Point mutations in a minibinder against benzoyl-CoA oxygenase component A

The target was benzoyl-CoA oxygenase component A from Pseudomonadota.

Target sequence: MCDLKVGDKVQVIGPFGASFLMPNHPRSHIVMICTGTGSAPMRAMTEWRRRLRASGKFESGKLMLFFGARTQSELPYFGPLQSLPKDFIDINFAFSRTPGSPKRYVQDVMRERAADLAPLLQDPNAYFYVCGLKAMEEGVVMALHDVARNAGLNWEAIGQALKREGRLHLETY

Starting binder sequence: LARRLLRALRREIKRRGYDTRALQLAELDLVDDPSGENVIGQVALYFAQTTDFDNPLDRFDIVVPKNQ

Structure prediction before any mutation:
């Protein structure tokens, strides 16, 4: 669990009946892994980070998005997302049904970004939020496993730390 | 501190009768209380899909001791 201090501004996203709550605080890394069309948590976390930075309270941390869809035309906000500064949000799309292109899923793109994800697995300020179809959950968790293993990390220890510290949130349906 | 604040937040949201299965978000400003013995979380609560941050669903304070 991160250390919060007097003077911090922090967003916490529910459901508030859950066992662990995800804070978006001035020193947090937020990794969003989403599929499907209405991703209100993704928008909320991104907008809060933007406001936090504008307020002068942001200190450090990455904002990463892995977003999966069948085609580019199915993303309601593709243009606005592409217009965001790249030093603000690191957006990684995976399209599974683009004609003339190989199928790609978010877990494939996550493996390609292993060098950036591996340090975050060990960082107590790094939070992973998975939202979308239940069918993708196993593939995403296995990609994190592969990232850890390829970096020489003990996945059993990493997985337990993520669970104990509330740093992996699975909101799949 | 963070775990105690999050626990207090969860308790207060539940006490106020909000559906704890619903996707909501809370924005907190953390301040000292006048005595210096506590941290106050000044909370604004919203539906997760809100676009109107000037009109929260609710506002309230949560208070936790600095030492526990």
């Amino acid at each position: 669990m991160c250390d919060l201090k007097v003077g911090d501004k922090v967003q916490v996203i529910g459901p508030f009946g859950a066992s662990f709550l995800m804070p978006n605080h001035p020193r947090s890394h937020i990794v969003m892994i989403c599929t499907g069309t209405g991703s209100a948590p993704m928008r909320a976390m991104t907008e809060w980070r933007r406001r936090l930075r504008a307020s002068g309270k942001f200190e450090s941390g990455k904002l990463m998005l892995f977003f999966g869809a069948r085609t580019q035309s199915e993303l309601p906000y593709f243009g606005p997302l592409q217009s965001l500064p790249k030093d603000f949000i690191d957006i990684n799309f995976a399209f599974s049904r683009t004609p003339g292109s190989p199928k790609r899923y978010v877990q494939d793109v996550m493996r390609e970004r292993a060098a950036d994800l591996a340090p975050l697995l060990q960082d107590p300020n790094a939070y992973f939020y998975v939202c979308g179809l239940k069918a993708m959950e196993e593939g995403v968790v296995m990609a994190l496993h592969d990232v850890a293993r390829n970096a020489g990390l003990n996945w059993e220890a990493i997985g337990q730390a993520l669970k104990r510290e509330g740093r992996l949130h699975l909101e799949t349906y | 501190l963070a775990r105690r604040l999050l626990r207090a937040l969860r308790r207060e949201i539940k006490r106020r009768g909000y559906d704890t299965r619903a996707l909501q978000l809370a924005e907190l400003d953390l301040v000292d209380d006048p005595s210096g013995e506590n941290v106050i979380g000044q909370v604004a609560l919203y539906f997760a899909q809100t676009t109107d941050f000037d009109n929260p669903l609710d506002r309230f304070d949560i208070v936790v001791p600095k030492n526990q």

All structures and effects on binding described here were computed, so they are plausible predictions rather than measurements.

The first variant, E27W, was predicted to weaken binding greatly compared with the starting design. E27, on the binder's first strand, had rested against target W48 and formed a salt bridge with target R51. With tryptophan there, the binder could not be placed reliably. Tryptophan cannot supply the negative charge for that bridge and needs much more room, and either could have been the problem.

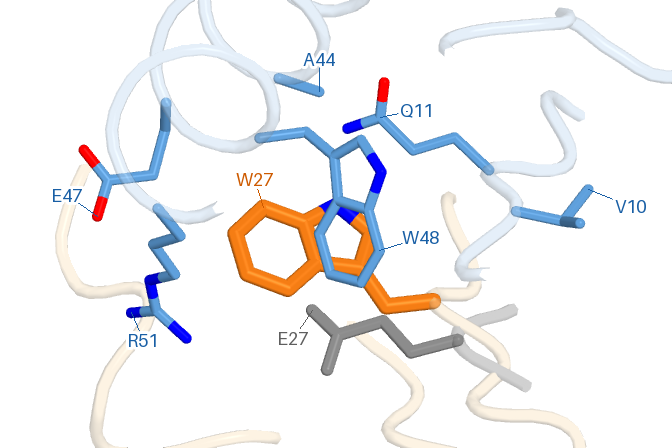
E27W near target W48 and R51, with the old side chain in gray, the new one in orange and target residues in blue. These views use one predicted model apiece and draw its polar contacts as dashes; the text goes by what most predictions agree on, which may be fewer bonds.

Q49D, also made on the starting design, caused the modelled interface to deteriorate sharply. This binder loop residue had only grazed target A40 and R43, and the variant had no dependable binding mode. An aspartate near an arginine may look attractive, but it is shorter than glutamine and more costly to remove from water. Contacts this faint did not really explain the size of the loss.

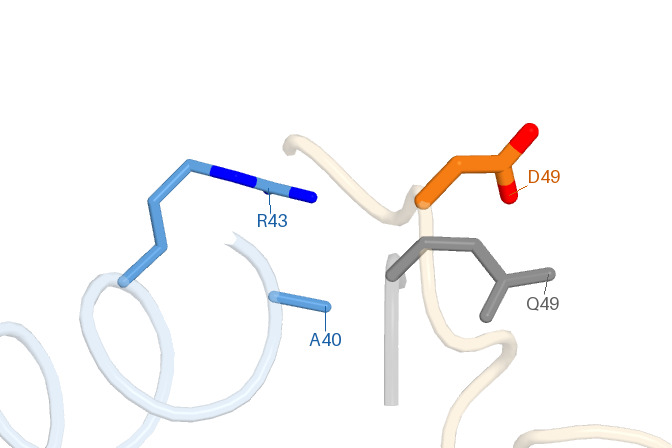
Q49D beside target A40 and R43.

L25W was predicted to impair binding severely. The leucine, on the binder's first strand, had lain against target I13, whereas the tryptophan variant gave no trustworthy complex. A large, rigid ring may have been hard to fit where the neighbouring binder residues, Q24 and A26, hydrogen bonded directly to the target backbone.

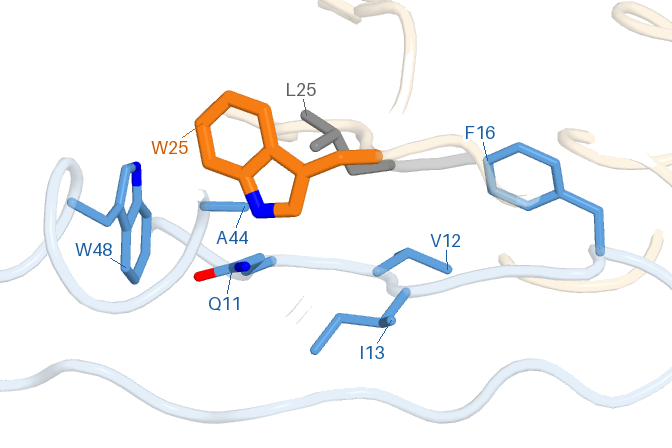
L25W among target Q11, V12, I13, F16, A44 and W48.

With Q24M, the modelled interface improved, and this variant became the incumbent. Like the glutamine, the methionine on the first strand made a backbone hydrogen bond with target G14 and leaned on target F16. Next door, binder L23 gained a contact with target P15. Methionine is about as long as glutamine but lacks the polar amide, so it was probably a better partner for the phenylalanine ring.

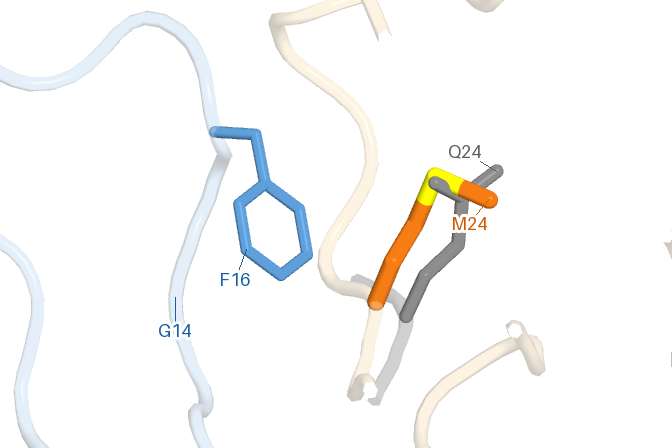
Q24M with target G14 and F16.

Adding L25M to the Q24M incumbent was predicted to weaken binding drastically. In that incumbent, binder L25 only brushed target Q11, V12, I13, F16 and A44, yet methionine left the binder's position uncertain. The branched shape of leucine may have mattered in addition to its hydrophobicity, though these light contacts offered little evidence.

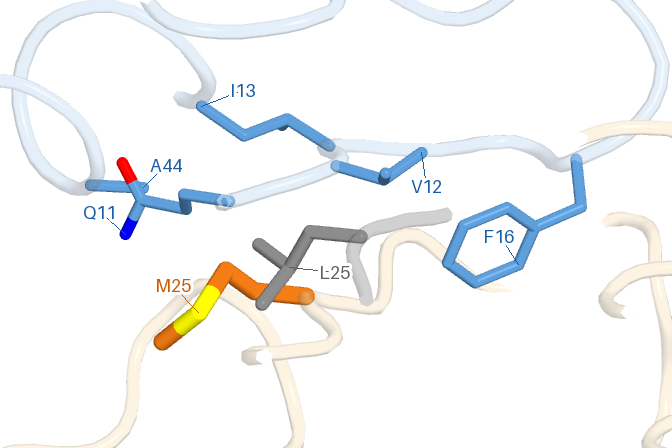
L25M surrounded by target Q11, V12, I13, F16 and A44.

M24Y made the modelled interface deteriorate substantially. The tyrosine kept both the backbone bond to target G14 and the contact with F16, so the visible changes lay elsewhere. Binder R10 lost its hydrogen bond to the target F16 backbone and its contact with target L21, and binder L30 came away from target L4. Binder L6 did gain a contact with L21. The bulkier ring may have shifted how the first helix sat on the target, a reason to look beyond the mutated residue.

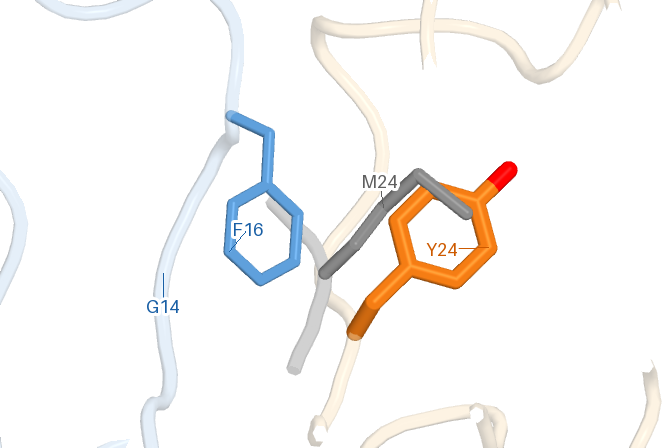
M24Y next to target G14 and F16.

For L45Y, the prediction was a severe impairment of binding. L45, on the binder's second strand, had only a glancing contact with target F16, and no reliable complex emerged with tyrosine. The interface contacts did not account for this. One possibility is that the leucine supported the binder's own fold, where a larger ring with a hydroxyl fitted poorly.

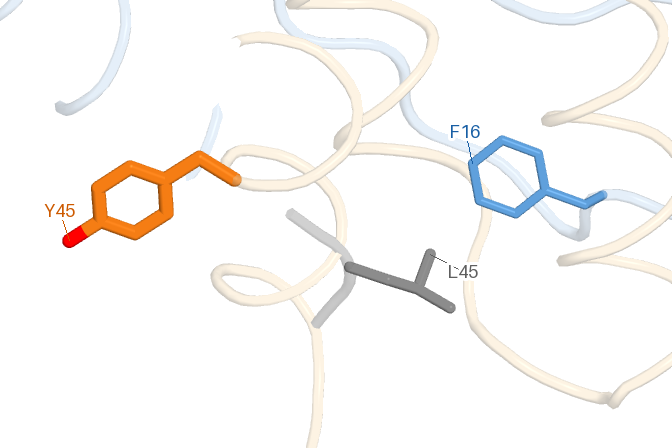
L45Y near target F16, with the variant overlaid on the incumbent's pose.

R10N was predicted to weaken binding by a wide margin. From the binder's first helix, R10 had hydrogen bonded to the target backbone at F16, A18 and S19 while lying against L21. The asparagine variant could not be docked with confidence. Arginine carries several hydrogen bond donors at the end of a long chain, which suits a loop presenting backbone carbonyls, and asparagine was probably too short to reach them.

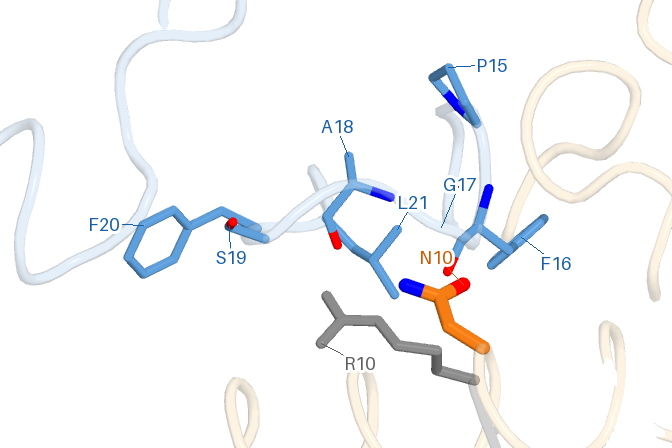
R10N superimposed on the incumbent's pose, beside the target loop from P15 to L21.

The modelled interface deteriorated badly with L25N. The light contacts of binder L25 around target I13 and A44 gave way to an uncertain arrangement of the two chains. Since a large aromatic, a flexible hydrophobe and a small polar residue had all fared poorly here, the position seemed to need both the shape and the nonpolar character of leucine.

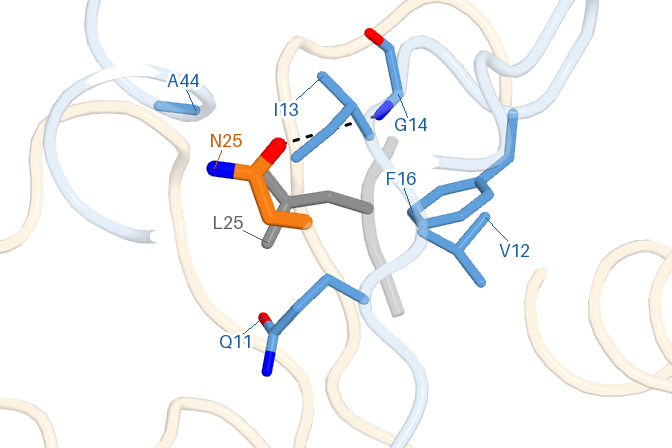
L25N alongside target Q11 to G14, F16 and A44.

R3E was predicted to impair binding, though less severely. The arginine on the binder's first helix had touched target M1, whereas the glutamate found no lasting partner. Binder A2, L23 and E27 lost their contacts with target C2, P15 and W48, respectively. In exchange, binder L25 reached W48, and E27 gained packing and a salt bridge with target K9. The charge reversal apparently rearranged contacts across the interface, and the new ones did not make up for the losses.

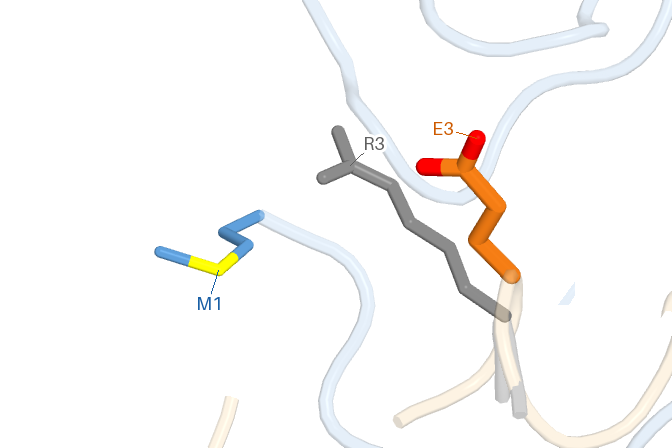
R3E with target M1.

L23W produced a large deterioration in the modelled interface. L23, in the binder loop just before the first strand, had nestled against target G14, P15 and P41. With tryptophan, no convincing placement was found. Glycine and prolines offer a fairly nonpolar surface that a leucine can cover, and the indole may have been too large for that spot.

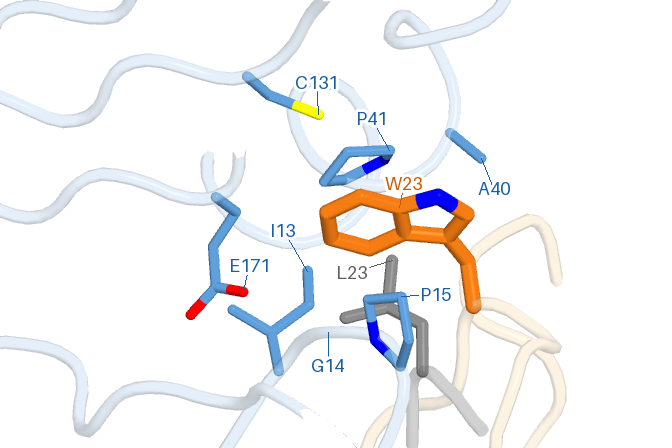
L23W among target G14, P15, A40, P41, C131 and E171.

At the same position, L23N was predicted to weaken binding greatly. The binder again lacked a well-defined pose, so nothing dependable replaced the packing against target G14, P15 and P41. Asparagine is close to leucine in size, which suggested that polarity was the trouble here. Together, the two variants pointed to a medium-sized hydrophobic side chain.

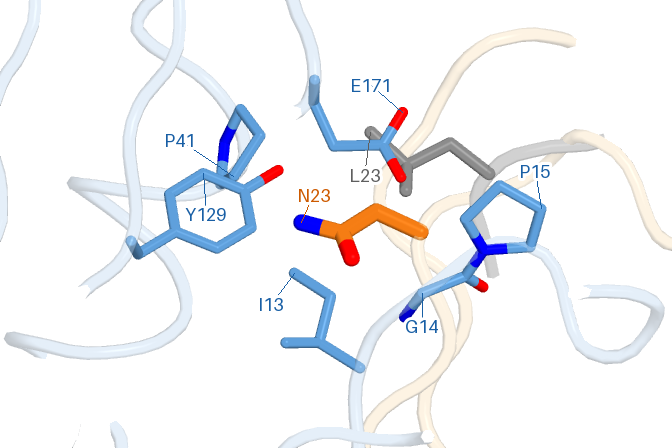
L23N laid onto the incumbent's pose, near target G14, P15, P41, Y129 and E171.

L28K strongly impaired predicted binding. Binder L28, on the first strand, had both paired its backbone with target V10 and packed against that residue. The lysine variant's pose was unreliable. Lysine can make the same backbone bond in principle, so the likelier cost was putting a charge against a nonpolar valine.

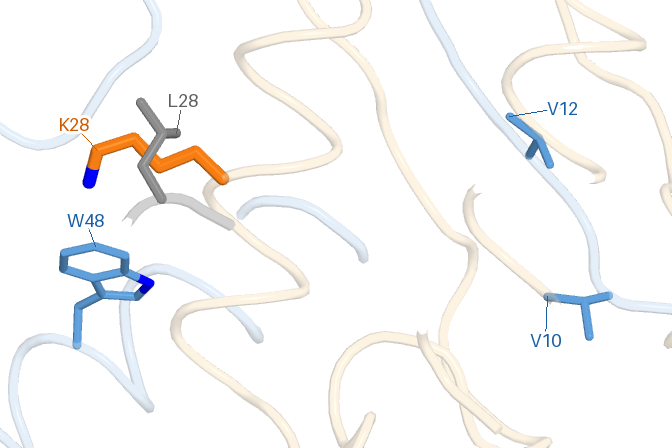
L28K with target V10, V12 and W48.

With I13L, the modelled interface deteriorated steeply. I13, on the binder's first helix, had sat against target F16, and its isomer gave no credible complex. Moving the branch one carbon outward changes shape while leaving size and hydrophobicity nearly the same. The fit around F16 or within the binder may have been very exact, but the contact alone did not explain so large an effect.

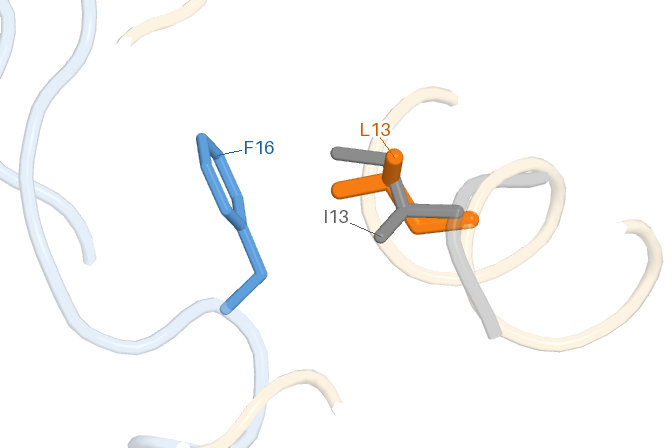
I13L beside target F16, shown on the incumbent's pose.

A2L was predicted to strengthen binding, making Q24M+A2L the incumbent. At the start of the binder's first helix, leucine kept alanine's contacts with target C2 and L4 and also reached P23. Binder L1 gained a contact with target L4, binder L6 met target L21, and binder R3 hydrogen bonded to the backbone of target R164. Meanwhile, binder R10 lost its bond to target S19, and binder E27 left target W48 and R51.

The longer side chain probably covered nonpolar surface that alanine could not reach. The improvement came despite the loss of the salt bridge to R51, so that bridge alone may not have explained the earlier E27W result.

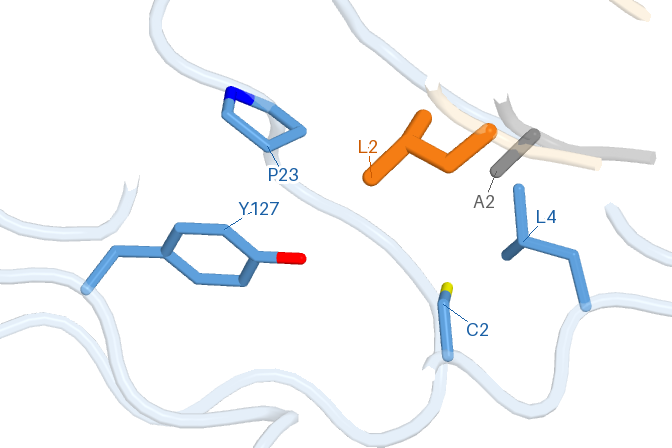
A2L among target C2, L4, P23 and Y127.

On the new incumbent, R10M was predicted to impair binding heavily. Binder R10 had still been bonded to the backbone of target F16 and A18 and in contact with L21, and methionine left the complex poorly defined. Methionine can imitate the nonpolar stem of arginine but not its hydrogen bonding tip. Taken with R10N, this suggested that the position needed both reach and donors.

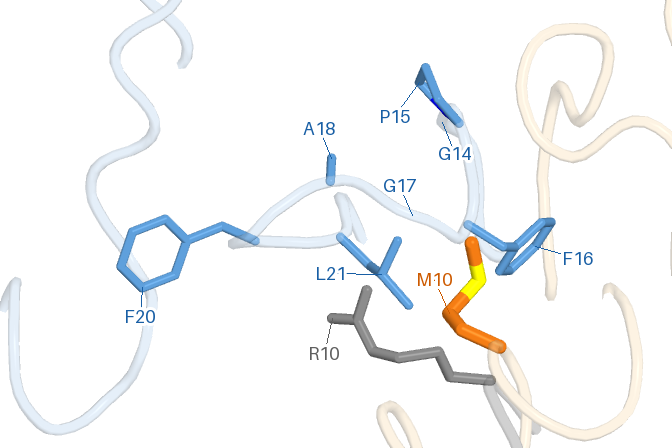
R10M overlaid on the incumbent's pose, with target F16, G17, A18 and L21.

L30H led to a far poorer modelled interface. On the binder's first strand, L30 had made backbone hydrogen bonds with target G7 and D8 and tucked against D8 and V10. The histidine variant could not be positioned with any certainty. A flat, polar ring was presumably a poor substitute for leucine next to the valine.

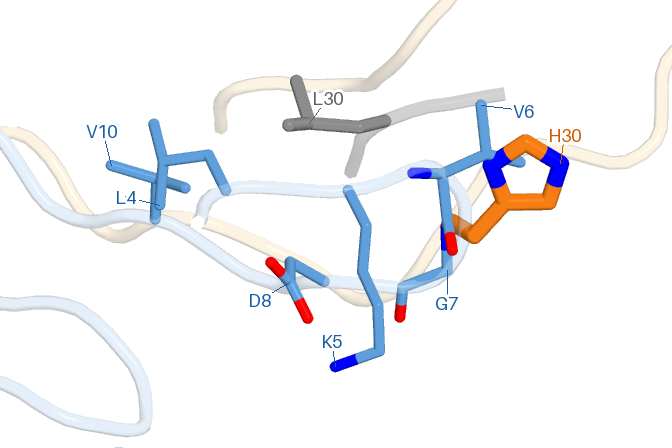
L30H placed on the incumbent's pose, beside target L4 to D8 and V10.

L30Q was likewise predicted to weaken binding sharply, and the incumbent stayed. No reliable pose remained to show whether the backbone bonds to target G7 and D8 could survive. Glutamine is flexible where histidine is rigid, so their shared polarity was the more likely reason that neither could replace leucine against target V10.

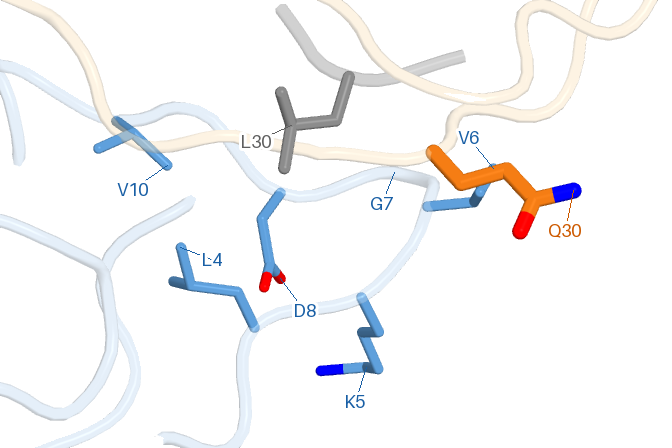
L30Q superimposed on the incumbent's pose, near target L4 to D8 and V10.

The best design overall was Q24M+A2L, whose modelled interface was confident and greatly improved over that of the starting design.

Final binder sequence: LLRRLLRALRREIKRRGYDTRALMLAELDLVDDPSGENVIGQVALYFAQTTDFDNPLDRFDIVVPKNQ

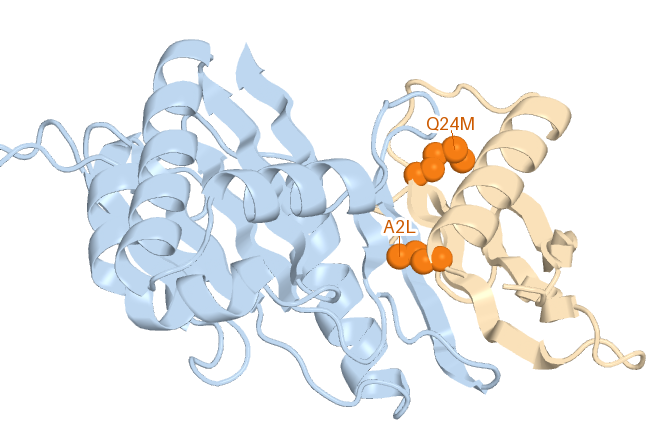
The whole final complex, with the target in pale blue, the binder in pale orange and the side chains from A2L and Q24M as orange spheres.

For this target, the predictions favored a binder that paired backbone to backbone with the stretch from target G7 to G17, using binder T20, M24, A26, L28 and L30. Nonpolar side chains accompanied that pairing. Binder L9, I13 and M24 gathered around target F16, with methionine preferred to glutamine or tyrosine at 24 and isoleucine to leucine at 13. Leucine beat every alternative tried at binder positions 23, 25, 28 and 30. On the helix, the predictions favored leucine at 2, reaching target C2, L4 and P23, arginine at 10 to bond with the target's loop backbone, and arginine over glutamate at 3. Binder E27 and D29 ended up in salt bridges with target K9, although D29 was never varied.

The predictions argued against polar or charged replacements for the interface leucines, against large aromatics at binder positions 23, 24, 25, 27 and 45, and against aspartate at 49. They also gave no reason to treat a lightly touching residue as free to change. Both favored mutations added moderate hydrophobic character at existing contacts and left the backbone pairing intact.